The target was protein-export protein SecB from Alphaproteobacteria, a chaperone that holds proteins unfolded before their export. Its site comprised a beta strand, nearby helices and adjoining loops.

Target sequence: MVDKKANGTAAPETQVQAPLVVNAQYVKDLSFENPAPLANIMNNEERPSISIHIEAQAHNIAEQSFEVVLRIRVDAKRKEAQVFLLDLEYAGAFTIGSEVPEEYIRPILMIECPRILFPFARNIVAMTTQEGGYPALLLTPVDFADLYQRQAAQEPAQEEKTQQDKASDQEIIQ

The starting design was a 64-residue minibinder: SYEELAEIIKARYREAGVKAEIKSYEDEDGNLVIYYEEDGIIYYLIIDPDGNFRLGKEIKIEDY

The predicted pose of the binder on its target:
Amino acid sequence: MVDKKANGTAAPETQVQAPLVVNAQYVKDLSFENPAPLANIMNNEERPSISIHIEAQAHNIAEQSFEVVLRIRVDAKRKEAQVFLLDLEYAGAFTIGSEVPEEYIRPILMIECPRILFPFARNIVAMTTQEGGYPALLLTPVDFADLYQRQAAQEPAQEEKTQQDKASDQEIIQ
Amino acid sequence: SYEELAEIIKARYREAGVKAEIKSYEDEDGNLVIYYEEDGIIYYLIIDPDGNFRLGKEIKIEDY
């Protein structure tokens, strides 16, 4: 075992330091606007259109400790009239193991953490819309890896910028 | 300036293979928003004045 550096990444399945620990999960903010429920529920002339925004962000709260916020905003409208507005910020506090290479920290925060949070946020959205008198809105799964990789197209400079806090004109911030 | 930053980011998206038209604007809170649409989904990046960012997408469902 001592001469084996080819296995230099991690112990197989035995005792390993957890690369990601979920310390807490919580609703950070939830707002629901339902201005005319009876009129909107009874309106059968035109079904509403829905705009769904799904956003992820992360920030450091202490050494190796981060808060990840998953924001889901649902705006339901009929032409110019608002049917309902739901705005949820669902968050978690996470610890990333100190042996995790720095290059993996952002993918963990932007892919794995939102993936962990999403089912809980999805349930809150479904329950809130249902209690609003509407059919429960059950969000389809989100591919957070795809979302992150679209951003990672600027990636090499973004990670350096995030570390260095560059706001110079010669490089995009961050 | 936001205009210069937006053009740099748009160029990087194009270099990464994004074929859609990439647009940008400054929102009411002073954030730079850069976005494009692909297959009916709007993908966007929001950069606040302090340089923090969020990744997001917008899905529209007609006749829900």
């Amino acid at each position: 075992m001592v001469d084996k550096k080819a296995n230099g990444t991690a112990a197989p399945e035995t005792q390993v330091q957890a690369p990601l620990v979920v310390n807490a999960q919580y609703v950070k903010d939830l707002s629901f606007e339902n201005p005319a429920p009876l009129a909107n529920i009874m309106n059968n002339e035109e079904r509403p259109s829905i705009s769904i925004h799904i956003e992820a962000q992360a920030h450091n709260i202490a050494e190796q400790s981060f808060e990840v916020v998953l924001r889901i905003r649902v705006d339901a409208k009929r032409k110019e009239a608002q049917v309902f507005l739901l705005d949820l910020e669902y968050a978690g506090a996470f610890t990333i193991g100190s042996e995790v290479p720095e290059e993996y920290i952002r993918p963990i925060l932007m892919i794995e953490c939102p993936r962990i949070l999403f089912p809980f946020a999805r349930n809150i959205v479904a329950m809130t819309t249902q209690e609003g008198g509407y059919p429960a809105l059950l969000l389809t799964p989100v591919d957070f890896a795809d979302l992150y990789q679209r951003q990672a197209a600027q990636e090499p400079a973004q990670e350096e910028k995030t570390q260095q806090d560059k706001a110079s004109d010669q490089e995009i911030i961050q | 300036s936001y205009e210069e930053l937006a053009e740099i980011i748009k160029a990087r998206y194009r270099e990464a293979g994004v074929k859609a038209e990439i647009k940008s604007y400054e929102d009411e809170d002073g954030n730079l928003v850069i976005y494009y649409e692909e297959d009916g989904i709007i993908y966007y990046l929001i950069i606040d004045p302090d340089g923090n960012f969020r990744l997001g997408k917008e899905i529209k469902i007609e006749d829900y």

All structures and binding outcomes described here were computational predictions, not assay results. At the start, the binder's fourth strand paired through backbone hydrogen bonds with target I50, I52, I54 and A56. Binder E38 and R54 formed salt bridges with target R150 and E55, respectively. Each variant was made by mutating the best design so far.

When the binder underwent E38->D and G51->S, its complex was predicted to form about as readily as before, and the starting design was retained. The shorter aspartate preserved the salt bridge with target R150. Position 51 made no lasting target contact as either residue.

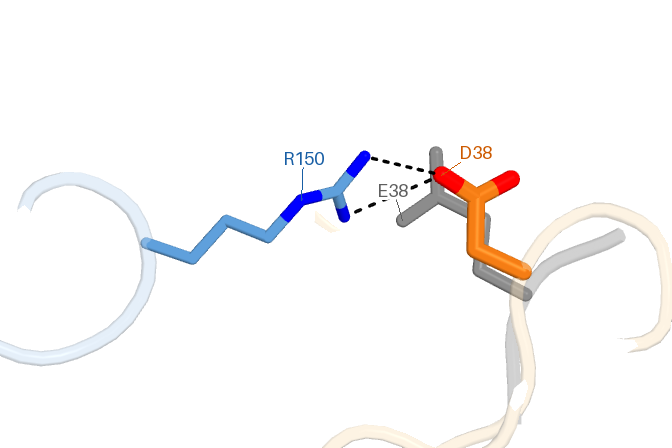
E38->D is shown beside target R150, with the old side chain gray, the new one orange and target residues blue. The close-ups each come from a single predicted structure, whose polar contacts are dashed; the text follows the consensus of the predictions, so the two can differ.

The L5->I, R54->H variant fell far short of the starting design in predicted binding. Histidine hydrogen-bonded to target Q57 but lost the salt bridge with target E55, a plausible cost of a shorter, mostly neutral side chain. Position 5 lay off the interface, although its effect was not isolated.

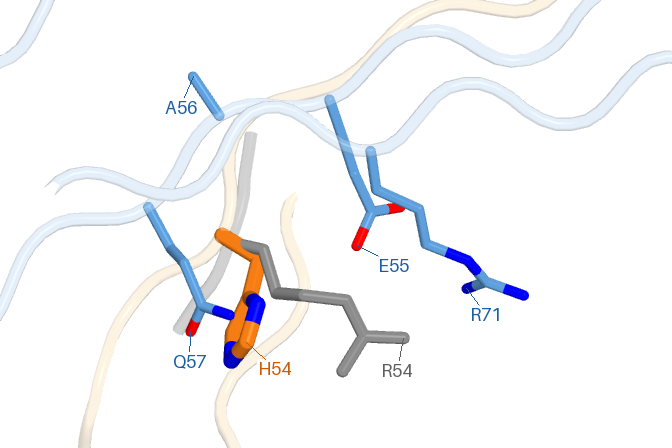
R54->H is shown with target E55, A56, Q57 and R71.

The Y13->W, K57->L variant was expected to bind more tightly and became the best design so far. In the first helix, tryptophan rested against target Q151 and A153, whereas tyrosine had met Q154. Leucine kept the backbone bond to target I54 and exchanged contact with V142 for I54 and L147, nonpolar neighbors that probably suited it better than lysine. Either mutation could have supplied the gain.

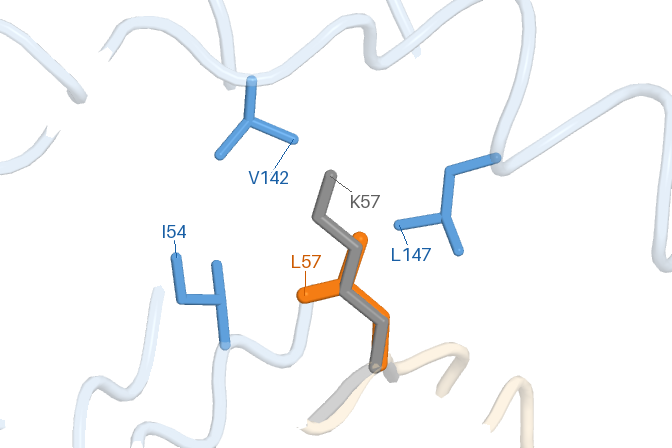
K57->L is shown with target I54, V142 and L147.

For R12->L with L57->F, the computed verdict was a large loss. Binder residue 12 moved from target A153 to Q154, while phenylalanine kept leucine's contacts and added target V142. The contacts did not explain the loss, though the ring may have fitted poorly.

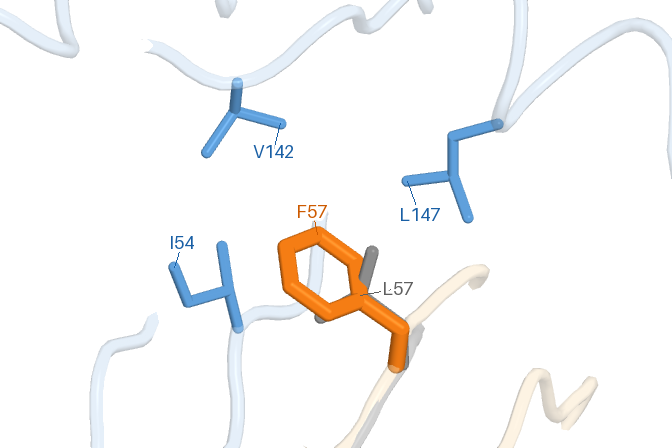
L57->F is shown with target I54, V142 and L147.

Carrying E58->D and I61->V, the binder was predicted to bind worse than the best design so far. Aspartate kept the hydrogen bond to target H53 but no longer reached S51, while valine stayed paired with target I50 and packed against it. Binder Y44 also lost target E55, and binder Y64 lost its backbone bond to target P48, suggesting a wider loosening.

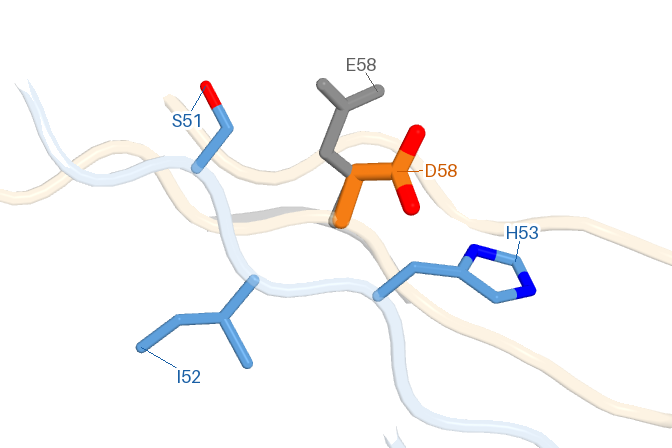
E58->D is shown with target S51, I52 and H53.

With A6->E and R54->Y, the modelled complex formed far less readily. Position 6 stayed clear of the target, while tyrosine gave up the salt bridge with target E55 and only grazed Q57. Neighboring binder L55 lost its backbone bond to target A56 and its packing with M110 and Y148, so this end of the strand appeared to have been unseated.

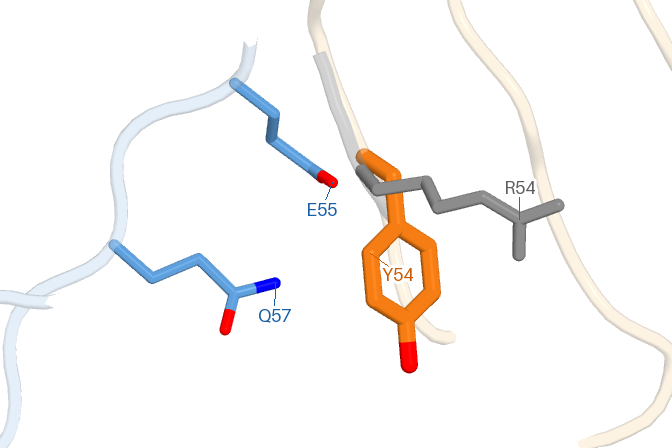
R54->Y is shown with target E55 and Q57, the old binder overlaid on the new pose.

Predicted binding of the L5->H, I59->L variant paralleled that of the best design so far, and it was not kept. Leucine preserved the backbone bond to target I52 and added packing there, while position 5 remained outside the interface. Binder Y64 gained target F84 as binder L57 lost target L147, changes that may have offset each other.

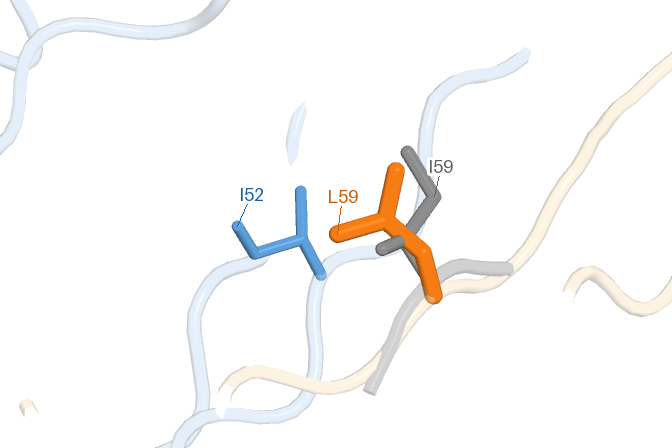
I59->L is shown with target I52.

The R54->S, L55->E variant was expected to bind less tightly. Serine replaced the salt bridge to target E55 with a hydrogen bond to Q57. The new glutamate formed a salt bridge with target R106, but lost Y148 and lay near the like-charged E155. The new ion pair apparently did not repay these costs.

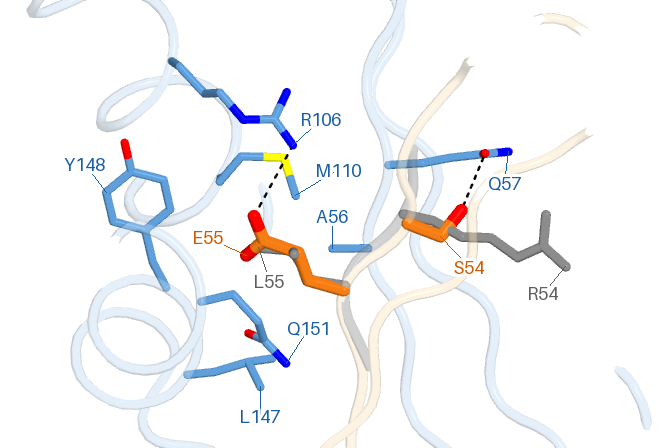
L55->E and R54->S are shown with target A56, Q57, R106, M110, Y148 and Q151.

The prediction for I8->F with L45->Y was a loss. Binder position 8, previously free, reached target I173. On the third strand, tyrosine hydrogen-bonded to and lay against target Q154, whereas leucine had only brushed Q151. These added contacts did not account for the decline.

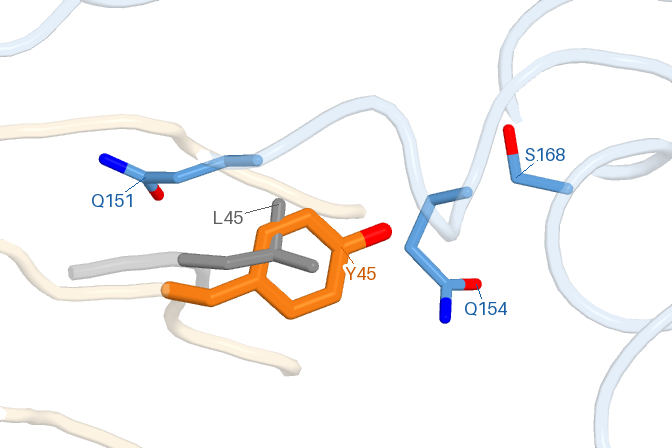
L45->Y is shown with target Q151, Q154 and S168.

Carrying I61->F and D63->S, the binder had weaker computed binding. Phenylalanine added packing against target I50 and I52. Serine, replacing a loosely engaged aspartate, took over the backbone bond to target P48 and the packing with I50 from binder Y64. This rearrangement of the tail may have outweighed the new contacts.

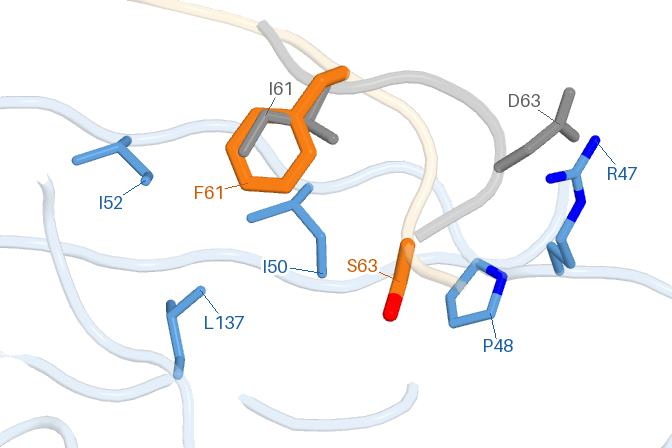
I61->F and D63->S are shown with target R47, P48, I50, I52 and L137.

After W13->L and L57->A, the complex was predicted to form far less readily. Leucine merely skimmed target R150 and A153, in place of tryptophan's packing with Q151 and A153. Alanine kept the backbone bond to target I54 but lost side-chain contact with I54 and L147, suggesting that strand pairing could not make up for lost packing.

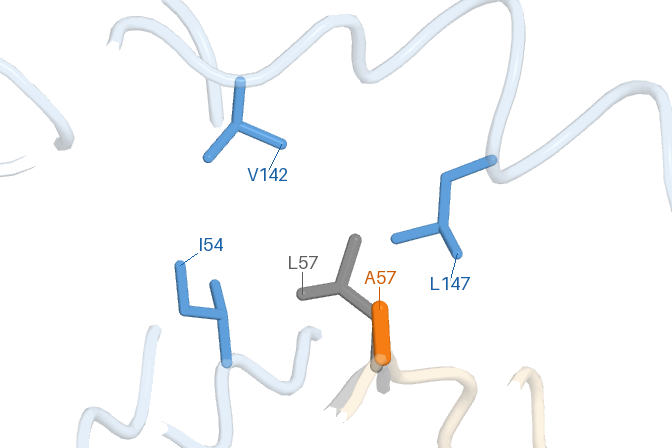
L57->A is shown with target I54, V142 and L147.

The I8->N, Y64->W variant outperformed the best design so far in predicted binding, and both mutations were carried forward. The terminal tryptophan kept tyrosine's packing with target P48, I50 and L137, traded a hydrogen bond to P135 for packing, and added F84 and Y134. Its larger ring probably covered this nonpolar patch more fully. Asparagine made no stable target contact, but an indirect contribution remained possible.

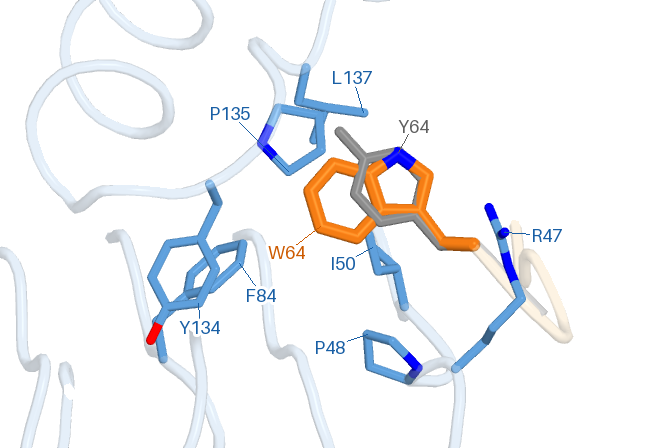
Y64->W is shown with target R47, P48, I50, F84, Y134, P135 and L137.

The L55->I, E58->L variant was expected to bind more tightly still and became the best design so far. Isoleucine retained the bond to target A56 and added L147 to its contacts with M110, Y148 and Q151. Leucine lay against target S51 and H53 without glutamate's hydrogen bonds, while binder Y44 gained a hydrogen bond to H53. Improved packing at either position may have been responsible.

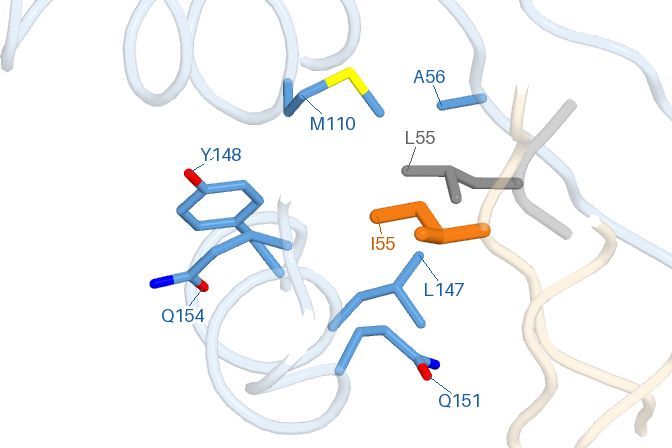
L55->I is shown with target A56, M110, L147, Y148 and Q151.

For D50->E with I61->V, the computed verdict was neutral, and neither was kept. Binder loop position 50 stayed off the interface, and valine matched isoleucine's backbone bond and packing with target I50. This tolerance hinted that E58->D had caused the earlier loss alongside I61->V, although the backgrounds differed.

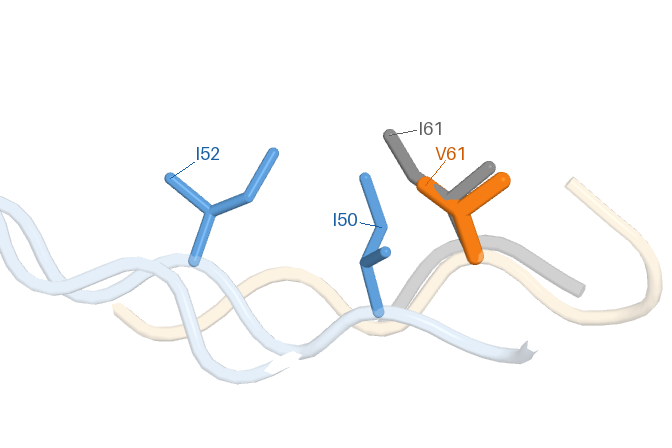
I61->V is shown with target I50 and I52.

Carrying W13->L and L57->A, the updated binder was predicted to bind far worse. Leucine still touched target Q151 but lacked tryptophan's hydrogen bond to its backbone and the contacts with A152 and A153. Alanine again gave up packing with target I54 and L147, and the pose shifted. The intervening gains had not made this pair of side chains dispensable.

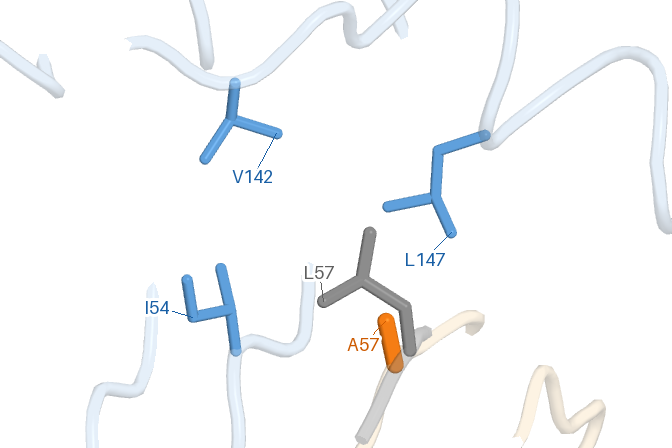
L57->A is shown in the updated binder with target I54, V142 and L147.

When the binder underwent I9->L and D27->P, the modelled complex formed far less readily. Neither position had held the target, and afterward only leucine grazed target Q154. The binder nevertheless shifted, gaining a salt bridge from its E28 to target R73 but losing the hydrogen bonds from its Y36 and Y44 to target R150 and H53. Proline, which lacks a backbone amide hydrogen, may have distorted the first strand.

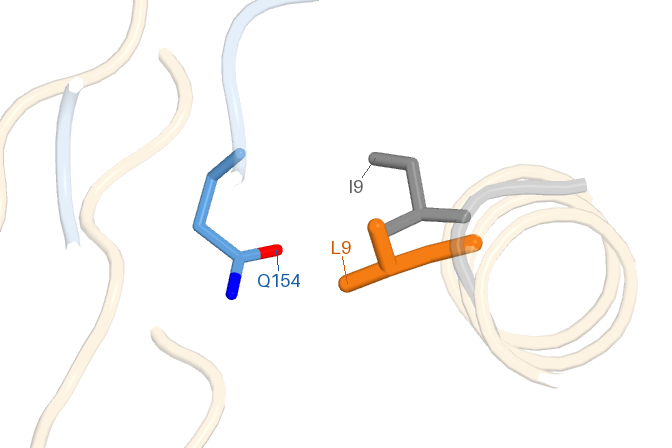
I9->L is shown with target Q154, the old binder overlaid on the new pose.

The W13->L, L45->F variant underperformed the best design so far in predicted binding. Leucine met target A153 and Q154 without the hydrogen bond to Q151, while phenylalanine gained R150 and Q154. The pose moved, and binder I55 lost its bond to target A56 and contact with M110. The new packing thus appeared to come at the strand's expense.

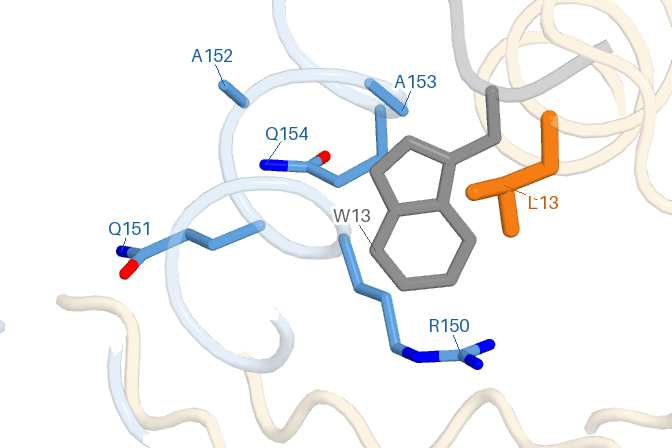
W13->L is shown with target R150, Q151, A152, A153 and Q154.

The E38->D, F53->W variant was expected to bind about as well as the best design so far and was not adopted. Aspartate again preserved the salt bridge with target R150. Tryptophan exchanged phenylalanine's contact with target Q154 for R106, M110 and Y148, without evident net benefit.

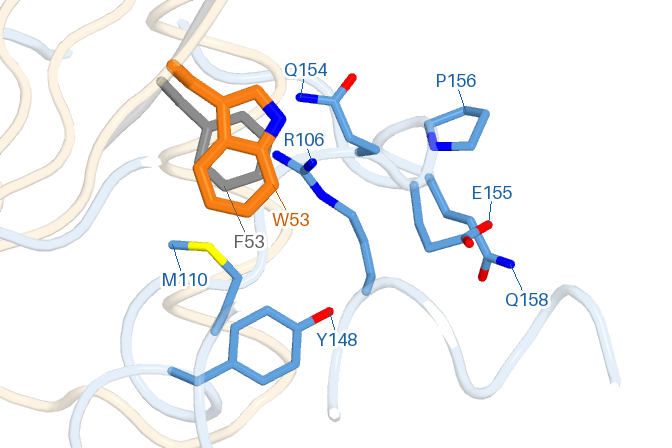
F53->W is shown with target R106, M110, Y148 and Q154.

The best design overall carried I8->N, Y13->W, L55->I, K57->L, E58->L and Y64->W. It was predicted to bind far better than the starting design, with a confidently modelled interface.

Final sequence: SYEELAENIKARWREAGVKAEIKSYEDEDGNLVIYYEEDGIIYYLIIDPDGNFRIGLLIKIEDW

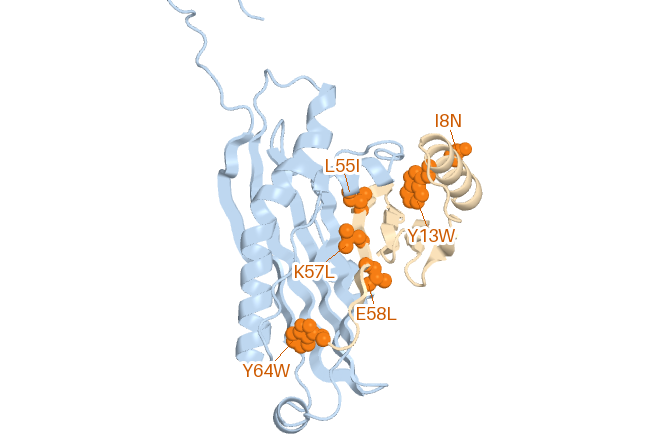
The final complex is shown with the target pale blue, the binder pale orange and side chains that differed from the start as orange spheres.

Overall, the predictions favored a binder strand paired with target I50 through A56 and bearing medium-sized aliphatic side chains: isoleucine at 55 against target M110, L147 and Y148, leucine at 57 against I54 and L147, and leucine at 58 over S51 and H53. They favored tryptophan at binder position 13, against target Q151 to A153, and at 64, in the patch around target F84, Y134 and L137. Arginine at 54 for target E55 was preferred to each replacement tried, while either acidic residue at 38 served target R150, and conservative aliphatic swaps at 59 and 61 could be tolerated.

Although paired mutations left individual effects uncertain, the predictions disfavored shrinking binder residues 13 and 57, aromatic rings at 45, 57 or 61, glutamate at 55, aspartate at 58 and proline in the first strand. Added contacts alone were no guarantee of better predicted binding, particularly when existing backbone pairing was disturbed.